The starting design is an antibody Fv that sits against a mostly helical patch of its target, methylglyoxal synthase, with loops from both chains in contact. All structures and binding effects described here are computed predictions, and none is an experimental result.

Target sequence: MPPKPRIALIAHDHKKDDIVAFAARHRAFLSQCELLATGTTGGRLIDEVGLDVTRMLSGPWGGDLQIGAQLAEGRVSAVVFLRDPMTPQPHEPDINALVRACDVHNVPCATNVASAELLLAGLARENGAAQAG

Starting design: VH: QLQLQESGPGLVKPSETLTLTCTVSGGSVSISNVAWVWIRQPPGKGLEWIGHIFSSGITNYNPSLKSRVTVSVDTSKNQFSLKLNSVAATDTALYYCARDNLRDGRGALDIWGQGTLVTVSS VL: QSALTQPASVSGSPGQSITISCTGTSSDVLSYNLVSWYQQHPGKAPELMIYKVSNRPSGVSDRFSGSKSGNTASLTISGLQAEDEADYYCSSYTGLNQLVFGGGTKLTVL

Predicted complex (target, then binder):
């Protein structure tokens, strides 16, 4: 059996409603995945969408770095990181490091909803093909 | 014990708007890990999902009805509602509200109202 | 037409086992383990019998069991009883979290 996709779900404060809506829309596929999320995003996904999520620390407290560590170990299949490009973040270096880690390890990273939709559609197709095979 | 009760008009004229309300008792409409659902059943036919609303306010609708349907929550009245615009005879059905239990990755309609018949005349 | 296909009717004698099938007509439906089964007696609201393919809610007899293989889900009722005579609906979710019901199966106990 191929391993379950492990997907990280991260959102800036002004994008948390967007990532919750995204997760609700894709709940069927995400319920079959191993999910990682930063603190408050993870809490909302558990409470509002009913997903089983491993909560990392919040972004300012190093949650992005925790996800980056798993990424570096080859344990993350994809990252959905809904960024707010209009608001400076106090932990900007951690955010940039996470995106760079995705690039270094060739892990798909979607930073907006349109990209995330395509990413999950692709993962669902690959996961369906692997289960059939 | 949580219970659901549909209310609204039994008769609606073609082209008008149907509004139904589901009253939640024995629990809160704001409870986490649920979605509130509308389903209908035309006489002698099967069940059809209309749409649902999460506690966050996020909605999703049957694509065939999406252009005409709105689902909403009123926390002050402990209710959620269905609005279906521009009704036709084909919208005649028994309308149910239900609770979708989302806990632990479920997606199960574990509590149903008794249903309310809506007839669209002529 | 529903994206989930059920036989229009099935029948069995008391004490026997019967199986109701639910087959996806789209590659999207039944790709996930979110299959539920509902029992509806005449004039009453549906009642949840099975969720997540094979789980029974509290209070549902262990005579009811669910399974899924490939693109087909199945509800099996063992030790058939007269009160099992009802309409049965399967349901599942699409990849866009849209709930789909099967067309329903009328079970007759002979």
């Amino acid at each position: 059996m191929p391993p379950k996709p492990r997907i990280a779900l991260i959102a800036h404060d002004h994008k948390k409603d967007d990532i919750v809506a995204f997760a609700a829309r894709h709940r069927a596929f995400l319920s079959q995945c191993e999910l990682l999320a930063t603190g408050t995003t993870g809490g909302r996904l558990i409470d509002e969408v009913g997903l089983d999520v491993t909560r990392m620390l919040s972004g300012p407290w190093g949650g992005d770095l925790q996800i980056g560590a798993q990424l570096a170990e080859g344990r993350v299949s994809a990252v959905v990181f809904l960024r707010d490009p209009m608001t400076p973040q106090p932990h900007e270096p951690d955010i940039n490091a996470l995106v760079r880690a995705c690039d270094v390890h060739n892990v798909p990273c979607a930073t907006n909803v349109a990209s995330a939709e395509l990413l999950l559609a692709g993962l669902a197709r690959e996961n369906g093909a692997a289960q059939a095979g | 014990q949580l219970q659901l009760q549909e209310s609204g008009p039994g008769l609606v004229k073609p082209s008008e708007t149907l509004t139904l309300t589901c009253t939640v008792s024995g629990g809160s409409v704001s409870i986490s890990n649920v979605a509130w659902v509308w389903i209908r059943q035309p006489p002698g036919k099967g069940l059809e999902w209309i749409g649902h609303i999460f506690s966050s306010g996020i909605t999703n609708y049957n694509p065939s009805l999406k252009s005409r349907v709105t689902v909403s929550v009123d926390t002050s009245k402990n209710q959620f509602s269905l609005k279906l615009n521009s009704v036709a005879a084909t919208d005649t059905a028994l309308y149910y509200c239900a609770r979708d239990n989302l806990r632990d990755g479920r997606g199960a309609l574990d509590i149903w109202g008794q249903g309310t018949l809506v007839t669209v005349s002529s | 037409q529903s994206a989930l296909t059920q036989p229009a009717s099935v029948s069995g004698s008391p004490g026997q086992s019967i199986t109701i099938s639910c087959t996806g007509t789209s590659s999207d439906v039944l790709s996930y383990n979110l299959v539920s089964w509902y029992q509806q007696h005449p004039g009453k609201a549906p009642e949840l019998m099975i969720y997540k393919v094979s789980n029974r809610p509290s209070g549902v007899s262990d005579r009811f069991s669910g399974s899924k293989s490939g693109n087909t889900a199945s509800l099996t009722i063992s030790g058939l009883q007269a009160e099992d005579e009802a309409d049965y609906y399967c349901s599942s979710y699409t990849g866009l979290n849209q709930l789909v019901f099967g067309g329903g199966t009328k079970l007759t106990v002979l």

Residues are numbered sequentially along each chain, not by an antibody scheme. In CDR-H1, heavy-chain Ser32 and Asn33 meet target Ile46 and Asp47. In CDR-H2, heavy-chain Phe54 and Ile58 cover a nonpolar patch made of target Val20, Ala21, Ala24 and Val49, while Ser56 rests on target Glu48. CDR-H3 offers backbone hydrogen bonds to target Arg27 and Gly50. Light-chain Tyr32, Asn33 and Leu34 in CDR-L1 lie along target Ala28, Phe29 and Gln32, and light-chain Asn97 in CDR-L3 bonds to the backbone of target Ala24 and Arg25. This design is the first running best.

Heavy-chain G107D puts an acidic side chain in CDR-H3, where the glycine only grazes target Arg27. The variant is a poorer predicted binder. It cannot be placed reliably on the target, so its contacts are unknown. An aspartate might be expected to pair with the arginine, but this position may have too little room for a side chain, or may need glycine's backbone freedom.

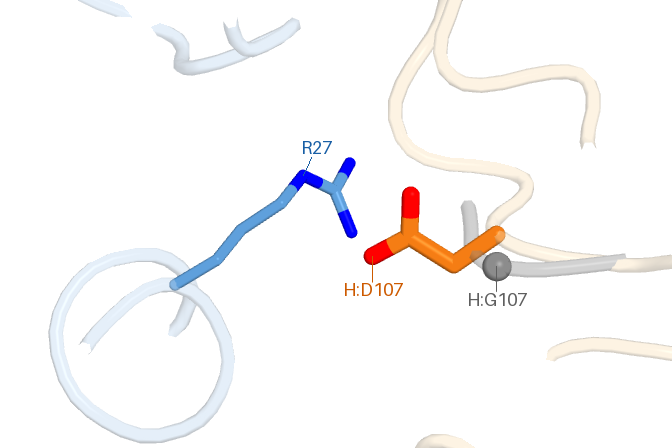
Heavy-chain G107D laid onto the earlier design's pose, with the old residue in gray, the new one in orange and target Arg27 in blue. Here and below, any dashes link polar atoms that lie close in one sampled model; the text counts only contacts that most of the models share.

Light-chain Y32L replaces the CDR-L1 ring that lies against target Ala28, Phe29 and Gln32 with a smaller, aliphatic group. The change is predicted to be tolerated, with no gain, and is not kept. Leucine covers the same residues and makes a backbone hydrogen bond to Gln32, while light-chain Asn33 loses its own bond there and light-chain Asn97 stops resting on target Arg25. The aromatic ring appears dispensable.

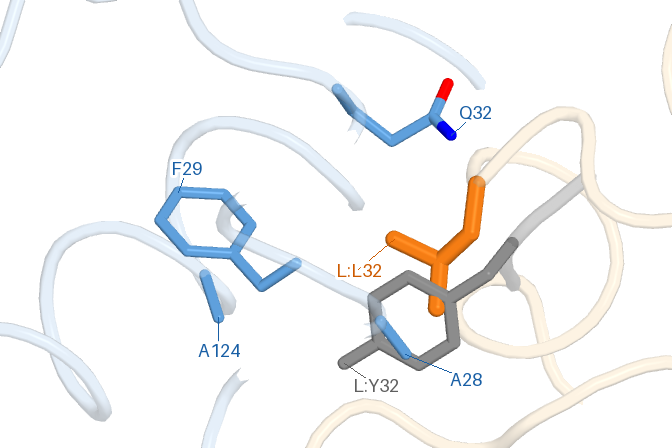
Light-chain Y32L with target Ala28, Phe29, Gln32 and Ala124.

In CDR-L3, light-chain G95L adds a nonpolar side chain to a glycine that brushes target Arg25 and His26. It performs about as well in silico as the running best, which stays. Leucine reaches toward target Phe29 and Ala124 as well, but all its contacts are faint, and light-chain Asn97 loses its packing against Arg25. There seems to be space here that leucine occupies without fitting snugly.

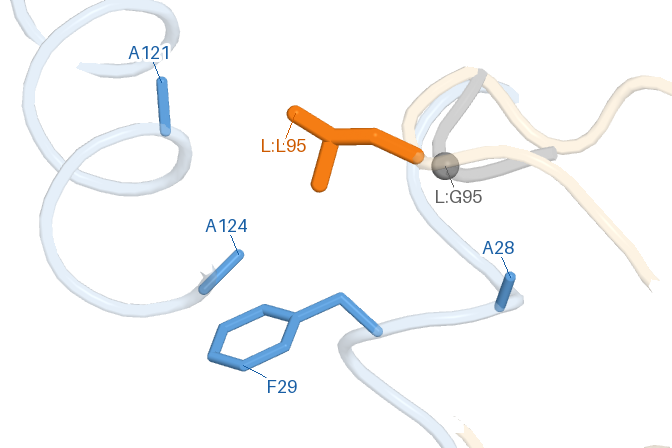
Light-chain G95L with target Ala28, Phe29, Ala121 and Ala124.

Heavy-chain N33D turns a CDR-H1 amide into an acid of similar shape. The asparagine hydrogen-bonds to the backbone of target Ile46, and its own backbone bonds to that of target Asp47. This variant underperforms badly in silico and has no dependable pose. A carboxylate cannot donate a hydrogen bond to a backbone carbonyl as an amide can, and it is probably repelled by Asp47 too.

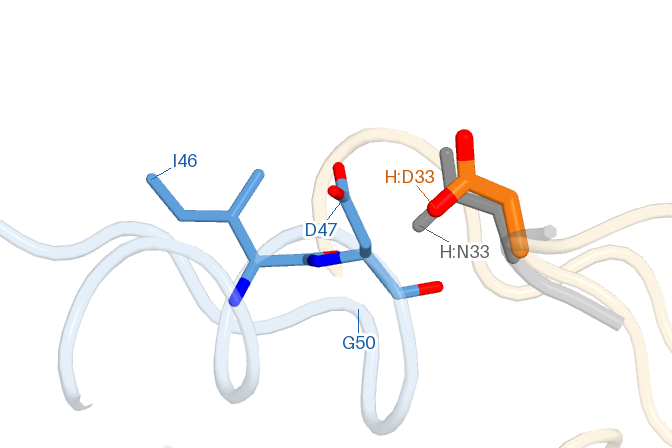
Heavy-chain N33D with target Ile46, Asp47 and Gly50.

Heavy-chain G105Y places a large ring in CDR-H3, at a glycine whose backbone bonds to that of target Gly50. The change is predicted to be severely damaging. No trustworthy pose emerges, but a plausible reading is that the loop passes too close to the target to accommodate so much bulk.

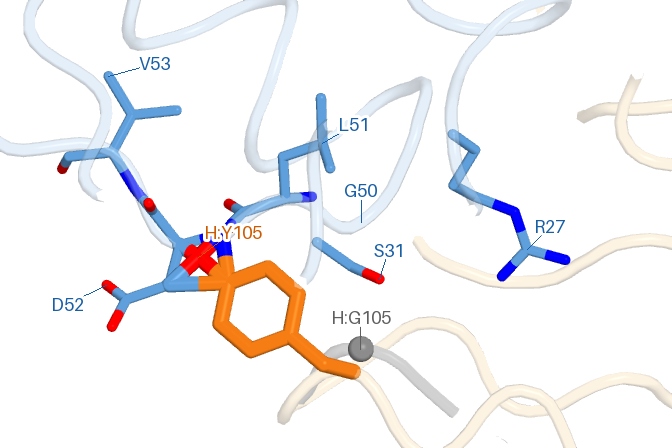
Heavy-chain G105Y with target Arg27, Ser31 and Gly50 through Val53.

Heavy-chain S56G removes the small CDR-H2 side chain that rests on target Glu48. The result is a better predicted binder and becomes the running best. Glycine only skims Glu48, and light-chain Asn97 no longer packs against target Arg25, so the contacts do not explain the gain. Glycine may let the loop turn with less strain.

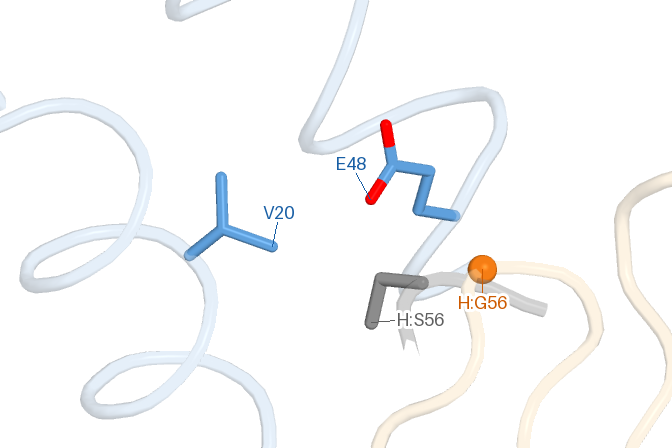
Heavy-chain S56G with target Val20 and Glu48.

Light-chain L96E introduces a negative charge in CDR-L3, where the leucine is in glancing contact with target Arg25. It underperforms the running best in silico. Glutamate stays just as marginal to Arg25 and forms no salt bridge. The change may give up a useful nonpolar side chain within the antibody for a charge that finds no partner.

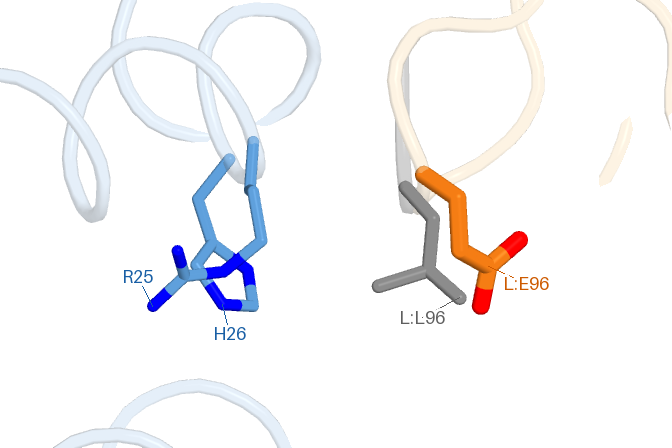
Light-chain L96E with target Arg25 and His26.

Heavy-chain S55D alters a CDR-H2 serine that lightly touches target Asp47 and Glu48. The variant is a far poorer predicted binder, and its position on the target is uncertain. The likely cause is repulsion between the new carboxylate and those acidic target residues.

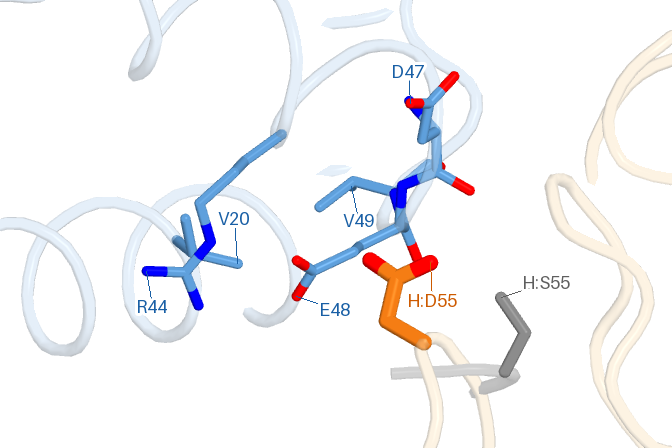
Heavy-chain S55D laid onto the earlier design's pose, with target Val20, Arg44, Asp47, Glu48 and Val49.

Heavy-chain G107Y returns to the CDR-H3 glycine at the edge of target Arg27, this time with an uncharged aromatic residue. It is predicted to be highly damaging and yields no reliable pose. Both aspartate and tyrosine do harm here, the larger one more, which suggests a limit set by space or loop shape more than by charge.

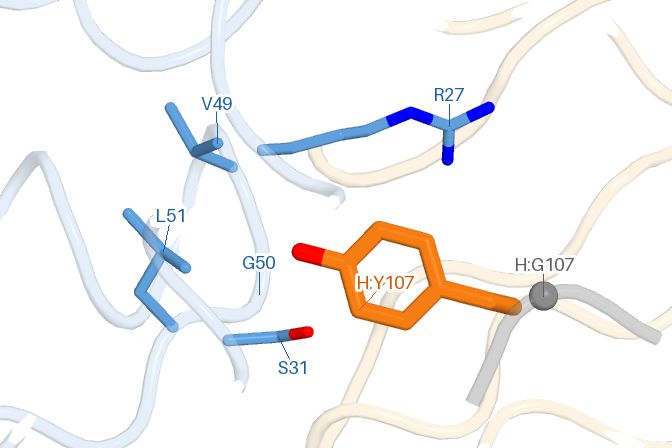
Heavy-chain G107Y with target Arg27, Ser31, Val49, Gly50 and Leu51.

Heavy-chain N33R brings a long, positive side chain to CDR-H1. In the running best, the asparagine holds target Asp47 through a bond between their backbones. The variant outperforms that design in silico, and N33R is carried forward with S56G. Arginine keeps the backbone bond, lies against target Ile46 and Asp47, and forms a salt bridge with Asp47. Charge complementarity would account for both this gain and the loss with aspartate.

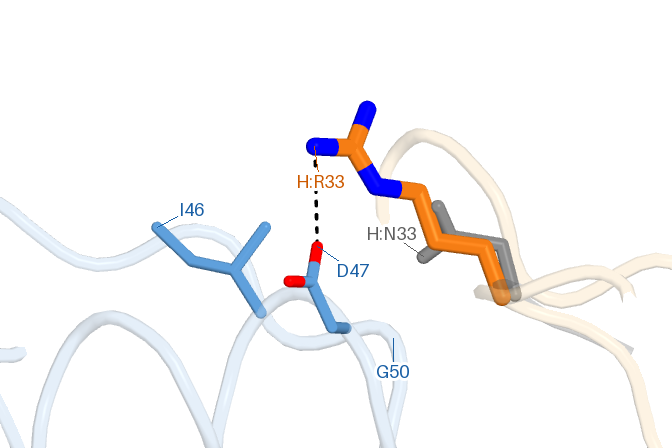
Heavy-chain N33R with target Ile46, Asp47 and Gly50.

Light-chain Y32K puts a positive charge where the tyrosine covers target Ala28, Phe29 and Gln32. This makes a much poorer predicted binder. Lysine leaves that surface and hydrogen-bonds to the backbone of target Ser31, and light-chain Asn33 loses its bond to Gln32. Since leucine is tolerated, the likely problem is a charge on a largely nonpolar patch.

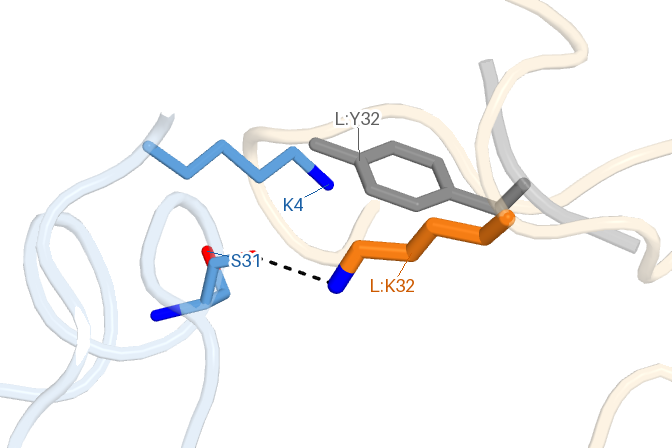
Light-chain Y32K with target Lys4 and Ser31, the old binder laid onto the new pose.

Light-chain Y32N exchanges the same tyrosine, over target Ala28, Phe29 and Gln32, for a short, neutral amide. The variant comes out about level in silico, and tyrosine stays. Asparagine makes only faint contact with Ala28 and Gln32. Close packing at this position therefore seems to contribute little, which points again to lysine's charge, or perhaps its length, as the source of its penalty.

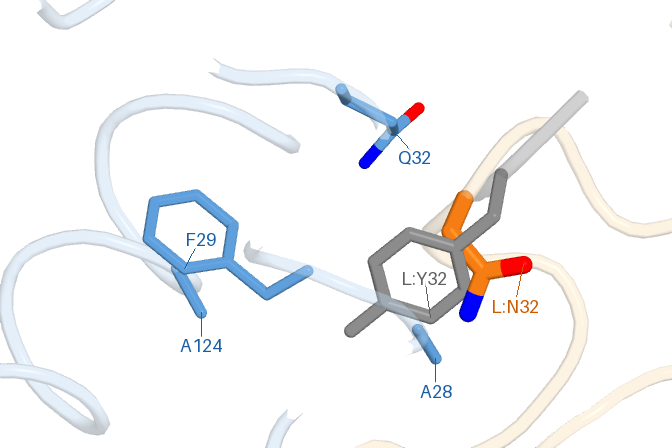
Light-chain Y32N with target Ala28, Phe29, Gln32 and Ala124.

Heavy-chain R33F substitutes an aromatic ring for the arginine that lies on target Ile46 and pairs with target Asp47. The change is predicted to be damaging. Phenylalanine settles on target Ile46, Gly50 and Leu51, with neither the salt bridge nor the backbone bond to Asp47. Heavy-chain Ser32 also comes away from Asp47, and heavy-chain Ile58 from target Ala21. The new nonpolar contact apparently cannot make up for the lost hold on Asp47.

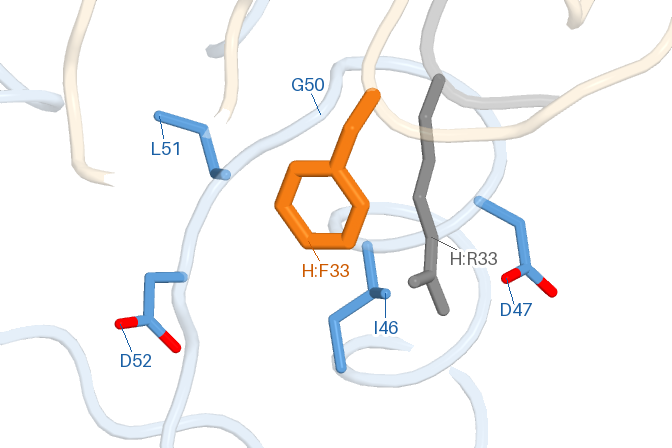
Heavy-chain R33F with target Ile46, Asp47, Gly50, Leu51 and Asp52.

Heavy-chain S55K adds length and positive charge in CDR-H2, where the serine now hydrogen-bonds to the backbone of target Asp47. This is predicted to be advantageous, and it joins S56G and N33R in the running best. Lysine lies along target Asp47 and Glu48 and forms a salt bridge with Asp47, while heavy-chain Arg33 gives up its packing and salt bridge there. The bridge thus changes hands, so the gain may come from a better overall charge match to the acidic patch, in keeping with the harm done by aspartate at this position.

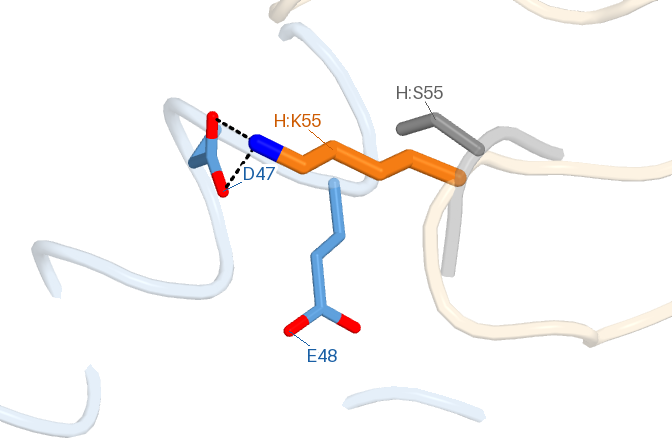
Heavy-chain S55K with target Asp47 and Glu48.

Heavy-chain G105P constrains CDR-H3 at a glycine that, in the running best, only brushes target Arg27, Ser31 and Gly50. It is predicted to be tolerated but brings no advantage, so it is not kept. Proline makes no lasting target contact, and the loop's other contacts shift. Heavy-chain Leu102 and Arg106 release Arg27 and rest on target Val49 and Ser31 respectively, while heavy-chain Asp100 forms a salt bridge with Arg27. These gains and losses may cancel, and the loop seems able to adapt to a compact residue as it cannot to tyrosine.

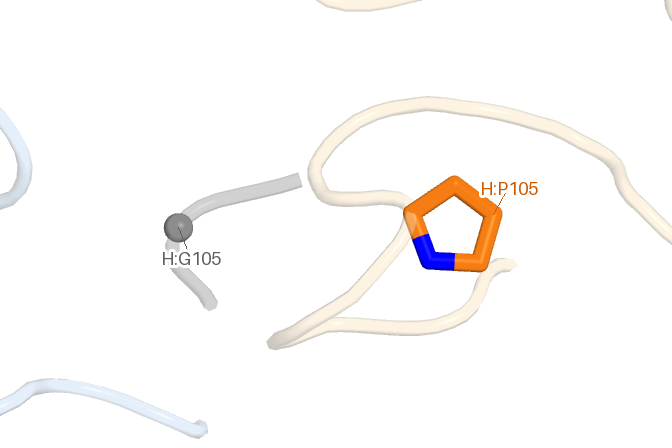
Heavy-chain G105P, the old binder laid onto the new pose, with no target residue close enough to be drawn.

Light-chain G95Q gives a long polar side chain to the CDR-L3 glycine that skims target Arg25 and His26. The variant is neither a better nor a poorer predicted binder, and glycine is retained. Glutamine rests on target Ala124, while light-chain Asn97 trades its bond to the backbone of target Ala24 for a backbone-to-backbone bond with Arg25. As with leucine, the position appears to accept a side chain without profiting from it.

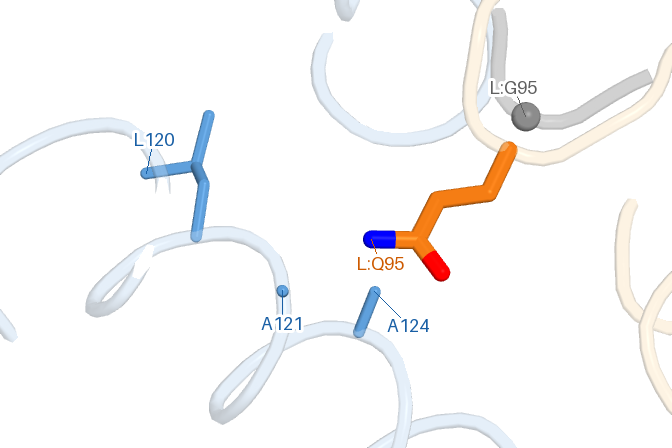
Light-chain G95Q with target Leu120, Ala121 and Ala124.

Heavy-chain L102V shortens a CDR-H3 residue that both lies against target Arg27 and bonds to it through the backbone. In silico, the variant underperforms. Valine still touches Arg27, but the backbone bonds to it from this position and from heavy-chain Arg106 are gone. Heavy-chain Asp104 and Gly105 bond to the backbone of target Gly50, with Asp104 close to the like charge of target Asp52. Heavy-chain Phe54 also loses contact with target Ala24, and light-chain Asn33 its bond to target Gln32. Valine branches next to the backbone and may push the loop into a less favorable shape.

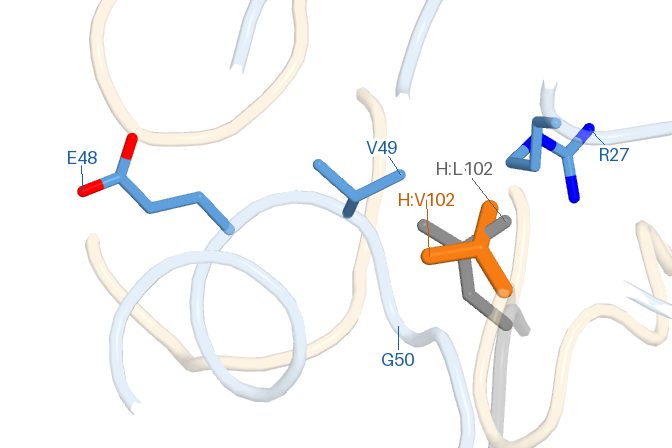
Heavy-chain L102V with target Arg27, Glu48, Val49 and Gly50.

The best design overall carries heavy-chain N33R, S55K and S56G, with the light chain unchanged. It is a far better predicted binder than the start, and its interface is modelled with confidence.

Final design: VH: QLQLQESGPGLVKPSETLTLTCTVSGGSVSISRVAWVWIRQPPGKGLEWIGHIFKGGITNYNPSLKSRVTVSVDTSKNQFSLKLNSVAATDTALYYCARDNLRDGRGALDIWGQGTLVTVSS VL: QSALTQPASVSGSPGQSITISCTGTSSDVLSYNLVSWYQQHPGKAPELMIYKVSNRPSGVSDRFSGSKSGNTASLTISGLQAEDEADYYCSSYTGLNQLVFGGGTKLTVL

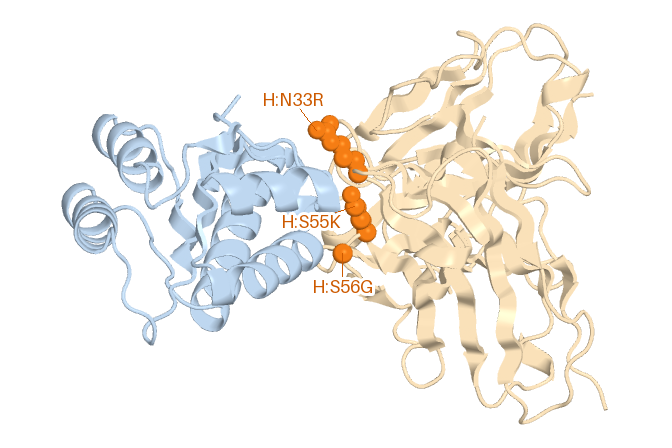
The whole final complex, with the target in pale blue, the binder in pale orange and the side chains that differ from the start as orange spheres.

Against this target, the predictions favor positive charge facing Asp47 and Glu48. In the final design, heavy-chain Lys55 makes the salt bridge to Asp47, heavy-chain Ser32 hydrogen-bonds to it, and heavy-chain Arg33 bonds to its backbone while lying on target Ile46 and Gly50. Aspartate at heavy-chain 33 or 55 is strongly disfavored, and phenylalanine at 33 falls short of arginine. Glycine is preferred to serine at heavy-chain 56. Beside it, heavy-chain Phe54 and Ile58 supply nonpolar cover for target Val20, Ala21, Ala24 and Val49, though no variant tests them.

Around target Arg27, the predictions favor leucine over valine at heavy-chain 102, whose backbone holds the arginine together with that of heavy-chain Arg106. They also favor glycine at heavy-chain 107 and glycine or proline at 105, with tyrosine to be avoided at both. The light chain allows more choice: tyrosine, leucine or asparagine serves at position 32, and glycine, leucine or glutamine at 95. The charges tried on that side, lysine at light-chain 32 and glutamate in place of light-chain Leu96, both lower predicted binding.